Mutating an antibody Fv against a Shouchella helix-turn-helix regulator

The target was a helix-turn-helix transcriptional regulator from Shouchella, possibly just one domain of it: MNKVKIRLKDPEQLKLILIKSGLSQSALAKKASTSPAYVNQILNGVKNPGPKMAKALADALDLGFDDIFFIENVS

The starting Fv, with its heavy chain (HC) and light chain (LC) each numbered sequentially, was: VH: QVQLVQSGAEVKKPGSSVKVSCKASGGTFRNLAVSWVRQAPGQGLEWMGRIVHLFGLANYAQKFQGRVTITADKSTSTAYMELSSLRSEDTAVYYCARFSREYSLFYEDSEFTVWGQGTAVTVSS VL: DIQMTQSPSSLSASVGDRVTITCRASQSIIDDLSWYQQKPGKAPKLLIYAADKLDSGVPSRFSGSGSGTDFTLTITSLQPEDFATYYCQQKMSSIFTFGQGTKVEIK

Computed backbone of the complex, before any changes:
Amino acid sequence: MNKVKIRLKDPEQLKLILIKSGLSQSALAKKASTSPAYVNQILNGVKNPGPKMAKALADALDLGFDDIFFIENVS
Amino acid sequence: QVQLVQSGAEVKKPGSSVKVSCKASGGTFRNLAVSWVRQAPGQGLEWMGRIVHLFGLANYAQKFQGRVTITADKSTSTAYMELSSLRSEDTAVYYCARFSREYSLFYEDSEFTVWGQGTAVTVSS
Amino acid sequence: DIQMTQSPSSLSASVGDRVTITCRASQSIIDDLSWYQQKPGKAPKLLIYAADKLDSGVPSRFSGSGSGTDFTLTITSLQPEDFATYYCQQKMSSIFTFGQGTKVEIK
């Protein structure tokens, strides 16, 4: 069975989105009910979010999952 | 609570365009994300597209790609949907809607769905 | 676009009946599936979100279940006010597709 990872499409685009929205990483974390440290780890590629966290982050920005994330098969 | 108020009913000829507005008021939010959904008489709901104005992102259902343009004006909190090359099949009630979810560390998550009152568009010769 | 297929397209039932409506996604939407009720001349009303979470004020006779691609809305004891058309909607992708609807009619 294939394992999947959820990855950011474009980390630089997401950083621009945060700037344009006026949301700090801490504010985004609050809206998605998670920690600022975890958000930072996702933005820097240190951790991959699970499906519910990825959706929560997208919802916090009023975006769809596919606007900022994609699913990568890993083996 | 967010309210969505749409422009009035329109009668259009085939081949023309229609532009419907949707003004958001109430609530606190920094990003205007608005979807457009239509319903022809006796038919089901059809999601057309949405705009997230702050990010310059618009997404369109494949069926409407190339005919629909969705824009927004953050200064007036108003979204617009323009449908071109109108046909009789485009006769429908057009809704704007906001689909949002709020997450909480201390309470259950909540979902908020808000619909505009609808705008009837009739396409006839 | 993710296609959402509801079954049945319509059904006839009596007050007190147990009603089951299904919704199938063409690909996994995990659990980001909402159910709406619509009565003639009105905008749809949210019933269920995140597959199984009841919206505030919705009677407990409504329930949702499922994950991945297969989802179910159940009404355990149909009431007169429940005769309406029901829609599922996925919000997992950037295209928030509706199912085609299920009309629930009086026998």

All structures and outcomes here are unverified predictions, computed rather than measured.

The first variant was LC Ser94Pro, in CDR-L3, where the serine grazed target Gly64, Asp66 and Asp67. The mutation was predicted to make the Fv bind worse than the starting design. The model could not place this variant reliably, so its contacts were unknown. A small polar side chain may suit this acidic patch better than a rigid ring.

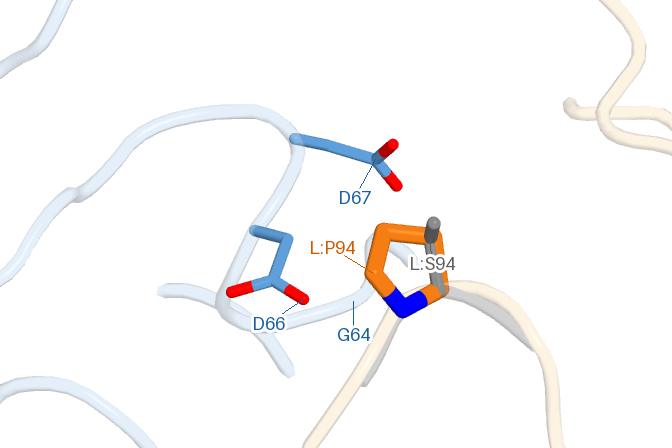
LC Ser94Pro laid onto the earlier pose by target Gly64, Asp66 and Asp67, with the old side chain gray, the new one orange and target residues blue. Here and below, any dashes link polar atoms that lie close in one sampled model; only those that persist from model to model count as bonds in the text.

HC Leu54Ile altered a CDR-H2 leucine that rested against Lys20 and Ser21 on a target helix. It was a predicted loss for binding, and no dependable pose emerged. Isoleucine is just as hydrophobic but branches nearer the backbone, which may have fitted this spot less well.

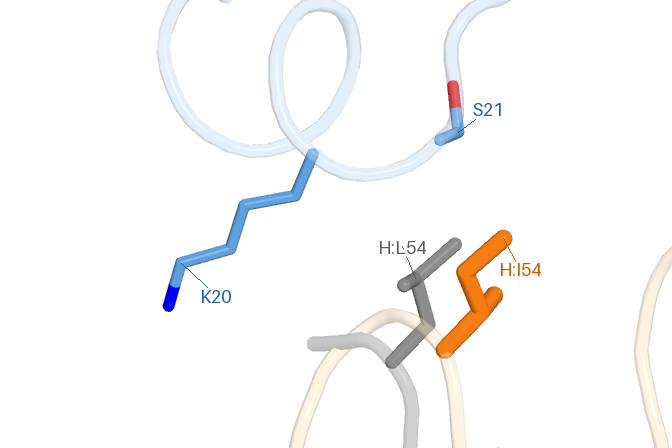
HC Leu54Ile with target Lys20 and Ser21.

LC Ser94Gln returned to the serine beside target Gly64, Asp66 and Asp67. The model indicated impaired binding and left the docking uncertain. Since both proline and the polar glutamine had fared worse, serine's small size or its short hydroxyl-bearing side chain probably mattered.

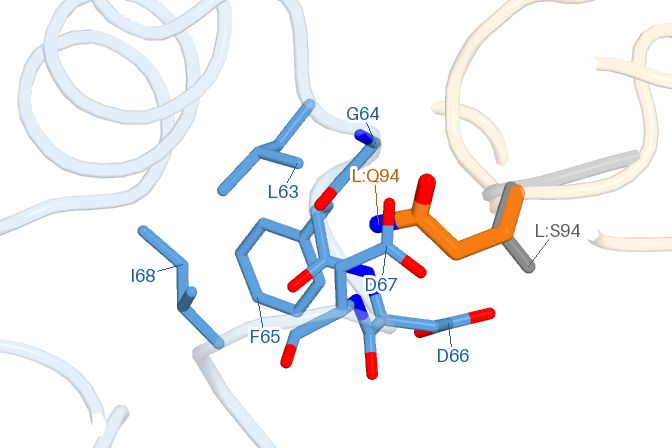
LC Ser94Gln laid onto the earlier pose, with target residues Leu63 through Ile68.

HC Phe55His replaced the CDR-H2 ring that lay against target Ile17, Ser21, Leu61 and Leu63. What it produced was essentially unaltered predicted binding, and it was not kept. Histidine's flat ring may have partly stood in for phenylalanine on this largely hydrophobic patch, though the pose was too uncertain to tell.

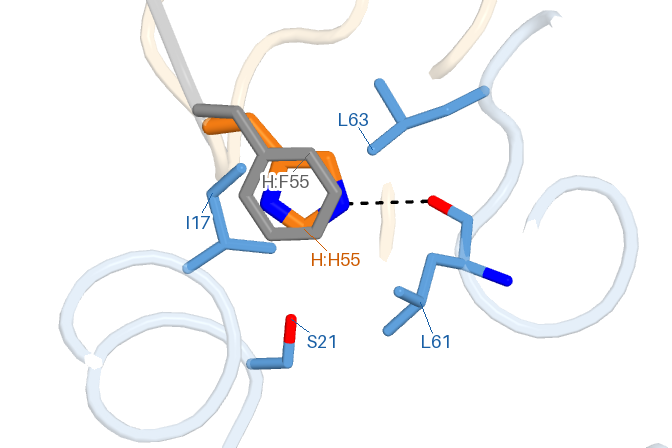
HC Phe55His with target Ile17, Ser21, Leu61 and Leu63.

HC Ser104Ile changed a CDR-H3 residue that had a backbone hydrogen bond to target Ser33. The Fv was predicted to bind about as before, so the starting design remained the current lead. The isoleucine only brushed target Lys31, and HC Arg101 settled against target Asp59. Meanwhile HC Tyr103 lost its backbone bond to target Ser33, and HC Ala33 and Arg50 lost their packing on target Asp62 and Leu63, respectively. These contacts could apparently be traded at little net cost.

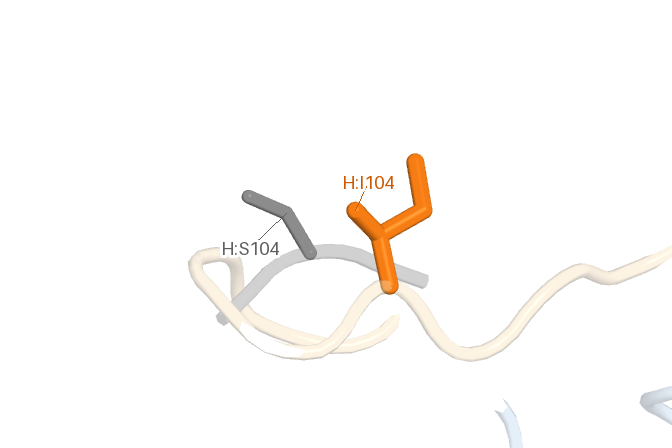
HC Ser104Ile, with the old binder laid onto the new pose and no target residue near enough to draw.

HC Arg98Thr removed a salt bridge between the base of CDR-H3 and Asp62, in a target loop. This was a computed loss for binding, with no trustworthy pose. Threonine is short and neutral, so the likeliest cause was the missing charge pair.

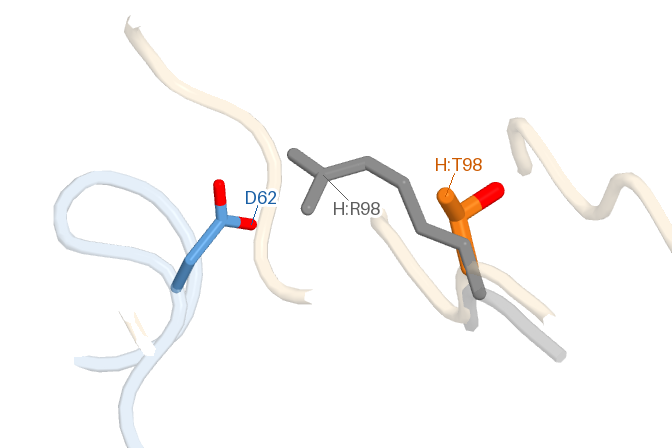
HC Arg98Thr with target Asp62.

HC Tyr103Asn shrank a CDR-H3 tyrosine that lay against target Ala32, Ala56 and Asp59, with a hydrogen bond to Asp59 and a backbone bond to Ser33. The model gave greatly improved binding, and this variant became the current lead. The pose shifted, leaving the asparagine only lightly in touch with target Lys31, Asp59 and Ala60. HC Arg101 now pressed against target Asp59 and made a backbone hydrogen bond to Asp62, although it also neared the like-charged Lys55. HC Ala33 left target Asp62, while HC Arg50 lost its bond to that residue's backbone and its contact with Leu63. Asparagine itself offered little, so removing the bulky ring probably let the Fv seat itself better.

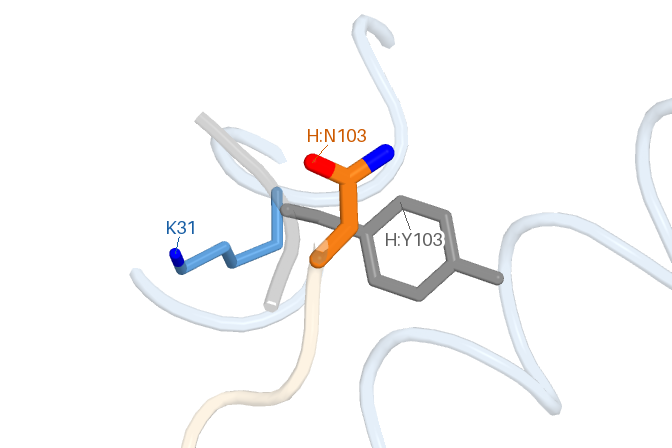
HC Tyr103Asn by target Lys31, with the old binder laid onto the new pose.

HC Arg50Tyr was made in this new lead, where the CDR-H2 arginine still formed a salt bridge with target Asp67. The result was much weaker predicted binding, and the model could not settle on a pose. Tyrosine can donate a hydrogen bond but carries no positive charge, which suggested that the ion pair was important.

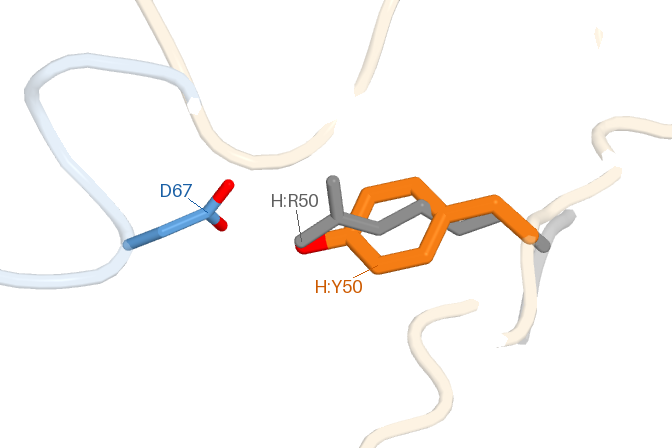
HC Arg50Tyr laid onto the earlier pose, with target Asp67.

HC Leu57His swapped a CDR-H2 leucine that leaned on target Asp67. It was expected to make the Fv bind worse. The histidine found no lasting contact, and HC Phe55 gained target Asp67 but lost Leu61. LC Ser94 also lost a hydrogen bond it had been making to target Asp67, so the cost may have come from unsettling these neighbors.

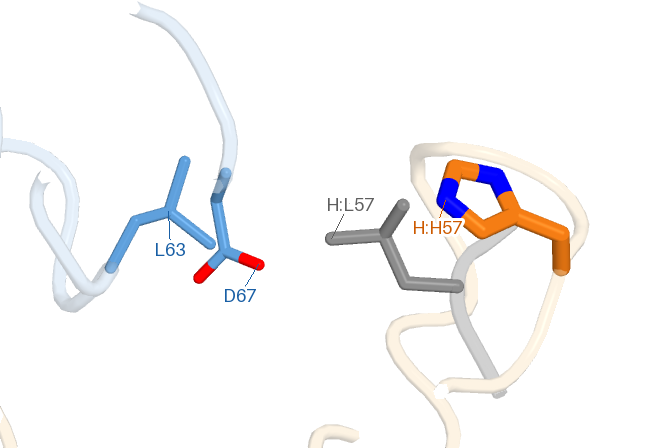
HC Leu57His with target Leu63 and Asp67.

HC Val52Leu lengthened a CDR-H2 side chain that sat against Leu63 in the target loop. This was a predicted loss for binding. Despite its extra carbon, the leucine only skimmed target Leu63 and Asp67, while HC Phe55 came off target Leu61 and HC Leu57 came off Asp67. The compact valine seemed to let the surrounding residues fit more closely.

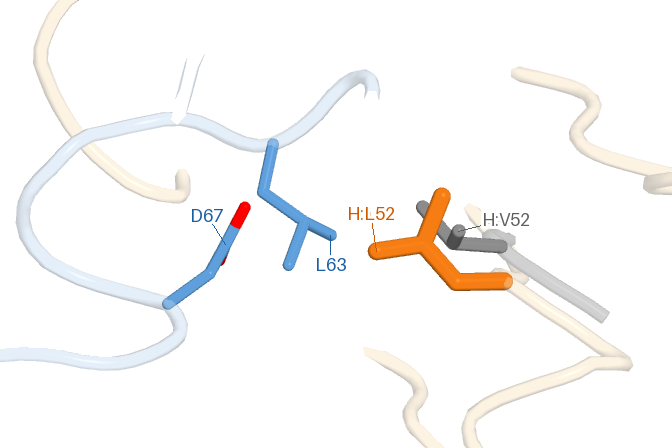
HC Val52Leu with target Leu63 and Asp67.

HC Leu105Pro changed a CDR-H3 leucine that, in the current lead, contacted target Ala27, Leu28 and Lys31 and shared a backbone hydrogen bond with Ala60. The model reported improved binding, and the mutation was carried forward alongside HC Tyr103Asn. The proline nestled against target Leu23 and Lys31, without the backbone bond. HC Phe55 gained target Lys20 and Ser21 while giving up Leu61, HC Phe106 traded target Leu23 for Ser21, and HC Leu57 left target Asp67. Proline restricts the backbone, and may have held CDR-H3 in a shape that brought both phenylalanines against the helix carrying target Ser21.

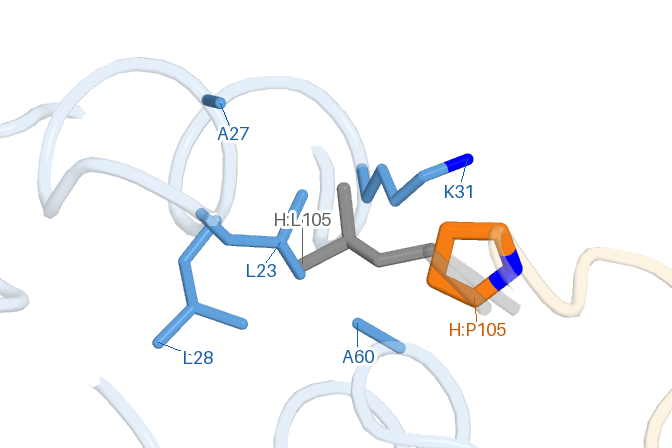
HC Leu105Pro with target Leu23, Ala27, Leu28, Lys31 and Ala60.

HC Phe55Met replaced the ring that now covered target Ile17, Lys20, Ser21 and Leu63. It produced far weaker predicted binding than the current lead, with no reliable placement. Methionine is hydrophobic but flexible, and probably could not supply the flat face that phenylalanine and histidine share.

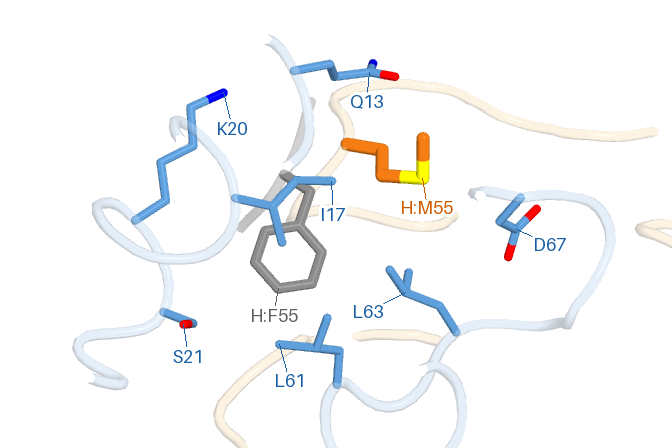
HC Phe55Met with nearby target residues, including Ile17, Lys20, Ser21 and Leu63.

HC Phe55Ile put a branched side chain at the same position, opposite target Ile17, Lys20, Ser21 and Leu63. The Fv was predicted to bind much worse, and its pose was again unresolved. Hydrophobicity alone seemed insufficient here. An aromatic preference would fit all the substitutions at this position, although histidine had been tried in the starting design, before the pose shifted.

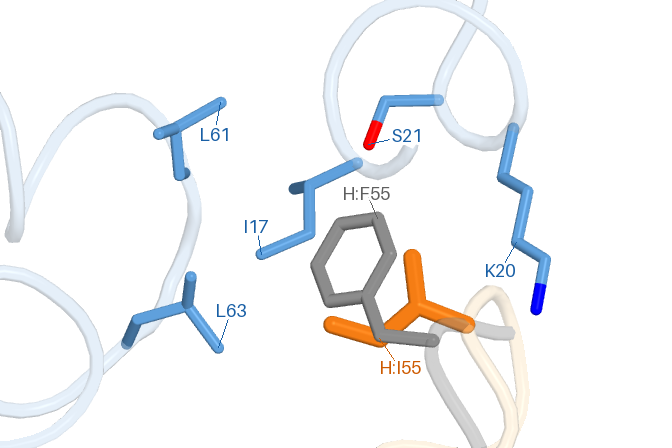
HC Phe55Ile with target Ile17, Lys20, Ser21, Leu61 and Leu63.

HC Arg101Leu altered the CDR-H3 arginine that lay along target Asp59 and Asp62, with a salt bridge to the former, a backbone hydrogen bond to the latter and target Lys55 close by. It was a large predicted loss for binding. Leucine still touched both aspartates and added target Leu63, while HC Leu57 gained target Leu63 and HC Pro105 gained Ala60. The salt bridge and hydrogen bond were gone, however, and evidently neither the extra packing nor relief from the like charge made up for them.

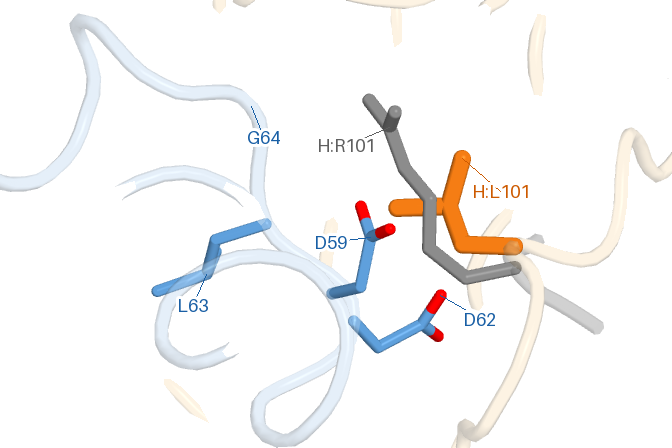
HC Arg101Leu with target Asp59, Asp62, Leu63 and Gly64.

LC Ile30His changed a CDR-L1 isoleucine that rested on target Pro51 and Phe65. The model indicated severely impaired binding and offered no credible pose. Those target residues present a nonpolar surface, which probably suited an aliphatic side chain better than a polar ring.

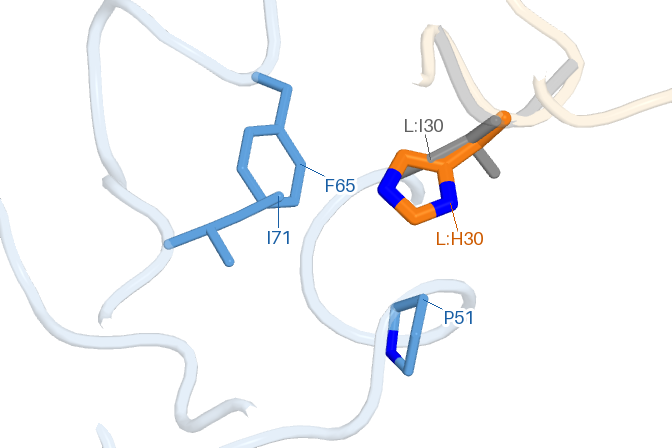
LC Ile30His laid onto the earlier pose, with target Pro51, Phe65 and Ile71.

The best design overall was HC Tyr103Asn + HC Leu105Pro, which had a confidently modelled interface and was predicted to bind far better than the starting Fv.

Its sequence was: VH: QVQLVQSGAEVKKPGSSVKVSCKASGGTFRNLAVSWVRQAPGQGLEWMGRIVHLFGLANYAQKFQGRVTITADKSTSTAYMELSSLRSEDTAVYYCARFSRENSPFYEDSEFTVWGQGTAVTVSS VL: DIQMTQSPSSLSASVGDRVTITCRASQSIIDDLSWYQQKPGKAPKLLIYAADKLDSGVPSRFSGSGSGTDFTLTITSLQPEDFATYYCQQKMSSIFTFGQGTKVEIK

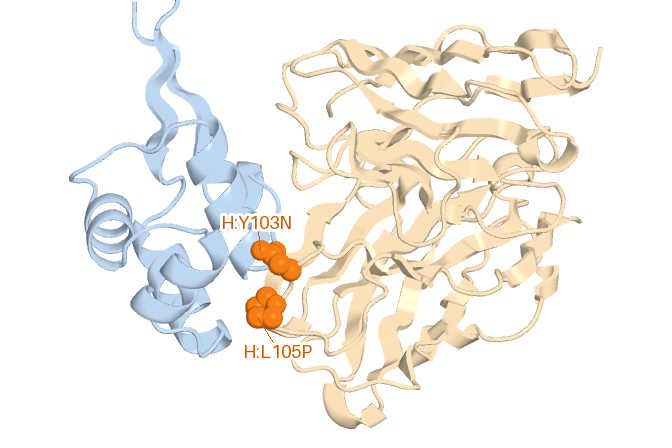
The final complex, with the target pale blue, the binder pale orange and the side chains that differ from the start as orange spheres.

For this target, the predictions favored positive charge opposite the exposed aspartates: HC Arg50 for target Asp67 and HC Arg101 for target Asp59. HC Arg98 also mattered in the starting pose, though its salt bridge to target Asp62 was absent from the final interface. Between the charges, they favored well-shaped nonpolar contacts: an aromatic ring at HC 55 over target Ile17, Lys20, Ser21 and Leu63, leucine at HC 54 and 57, compact valine at HC 52, and isoleucine at LC 30 against target Pro51 and Phe65.

In CDR-H3 they favored the smaller asparagine over tyrosine at HC 103 and proline at HC 105, and in CDR-L3 a small serine at LC 94, able to hydrogen bond to target Asp67. Other final contacts went untested, including HC Phe106 on target Ser21, Leu61 and Asp62, the LC Asp31 salt bridge to target Lys55, and LC Met92 backbone bonds to target Phe65 and Asp66. The changes to avoid, by these predictions, were neutralizing the arginines, replacing the HC 55 ring with an aliphatic chain, enlarging HC 52 or LC 94, and putting histidine at LC 30 or HC 57.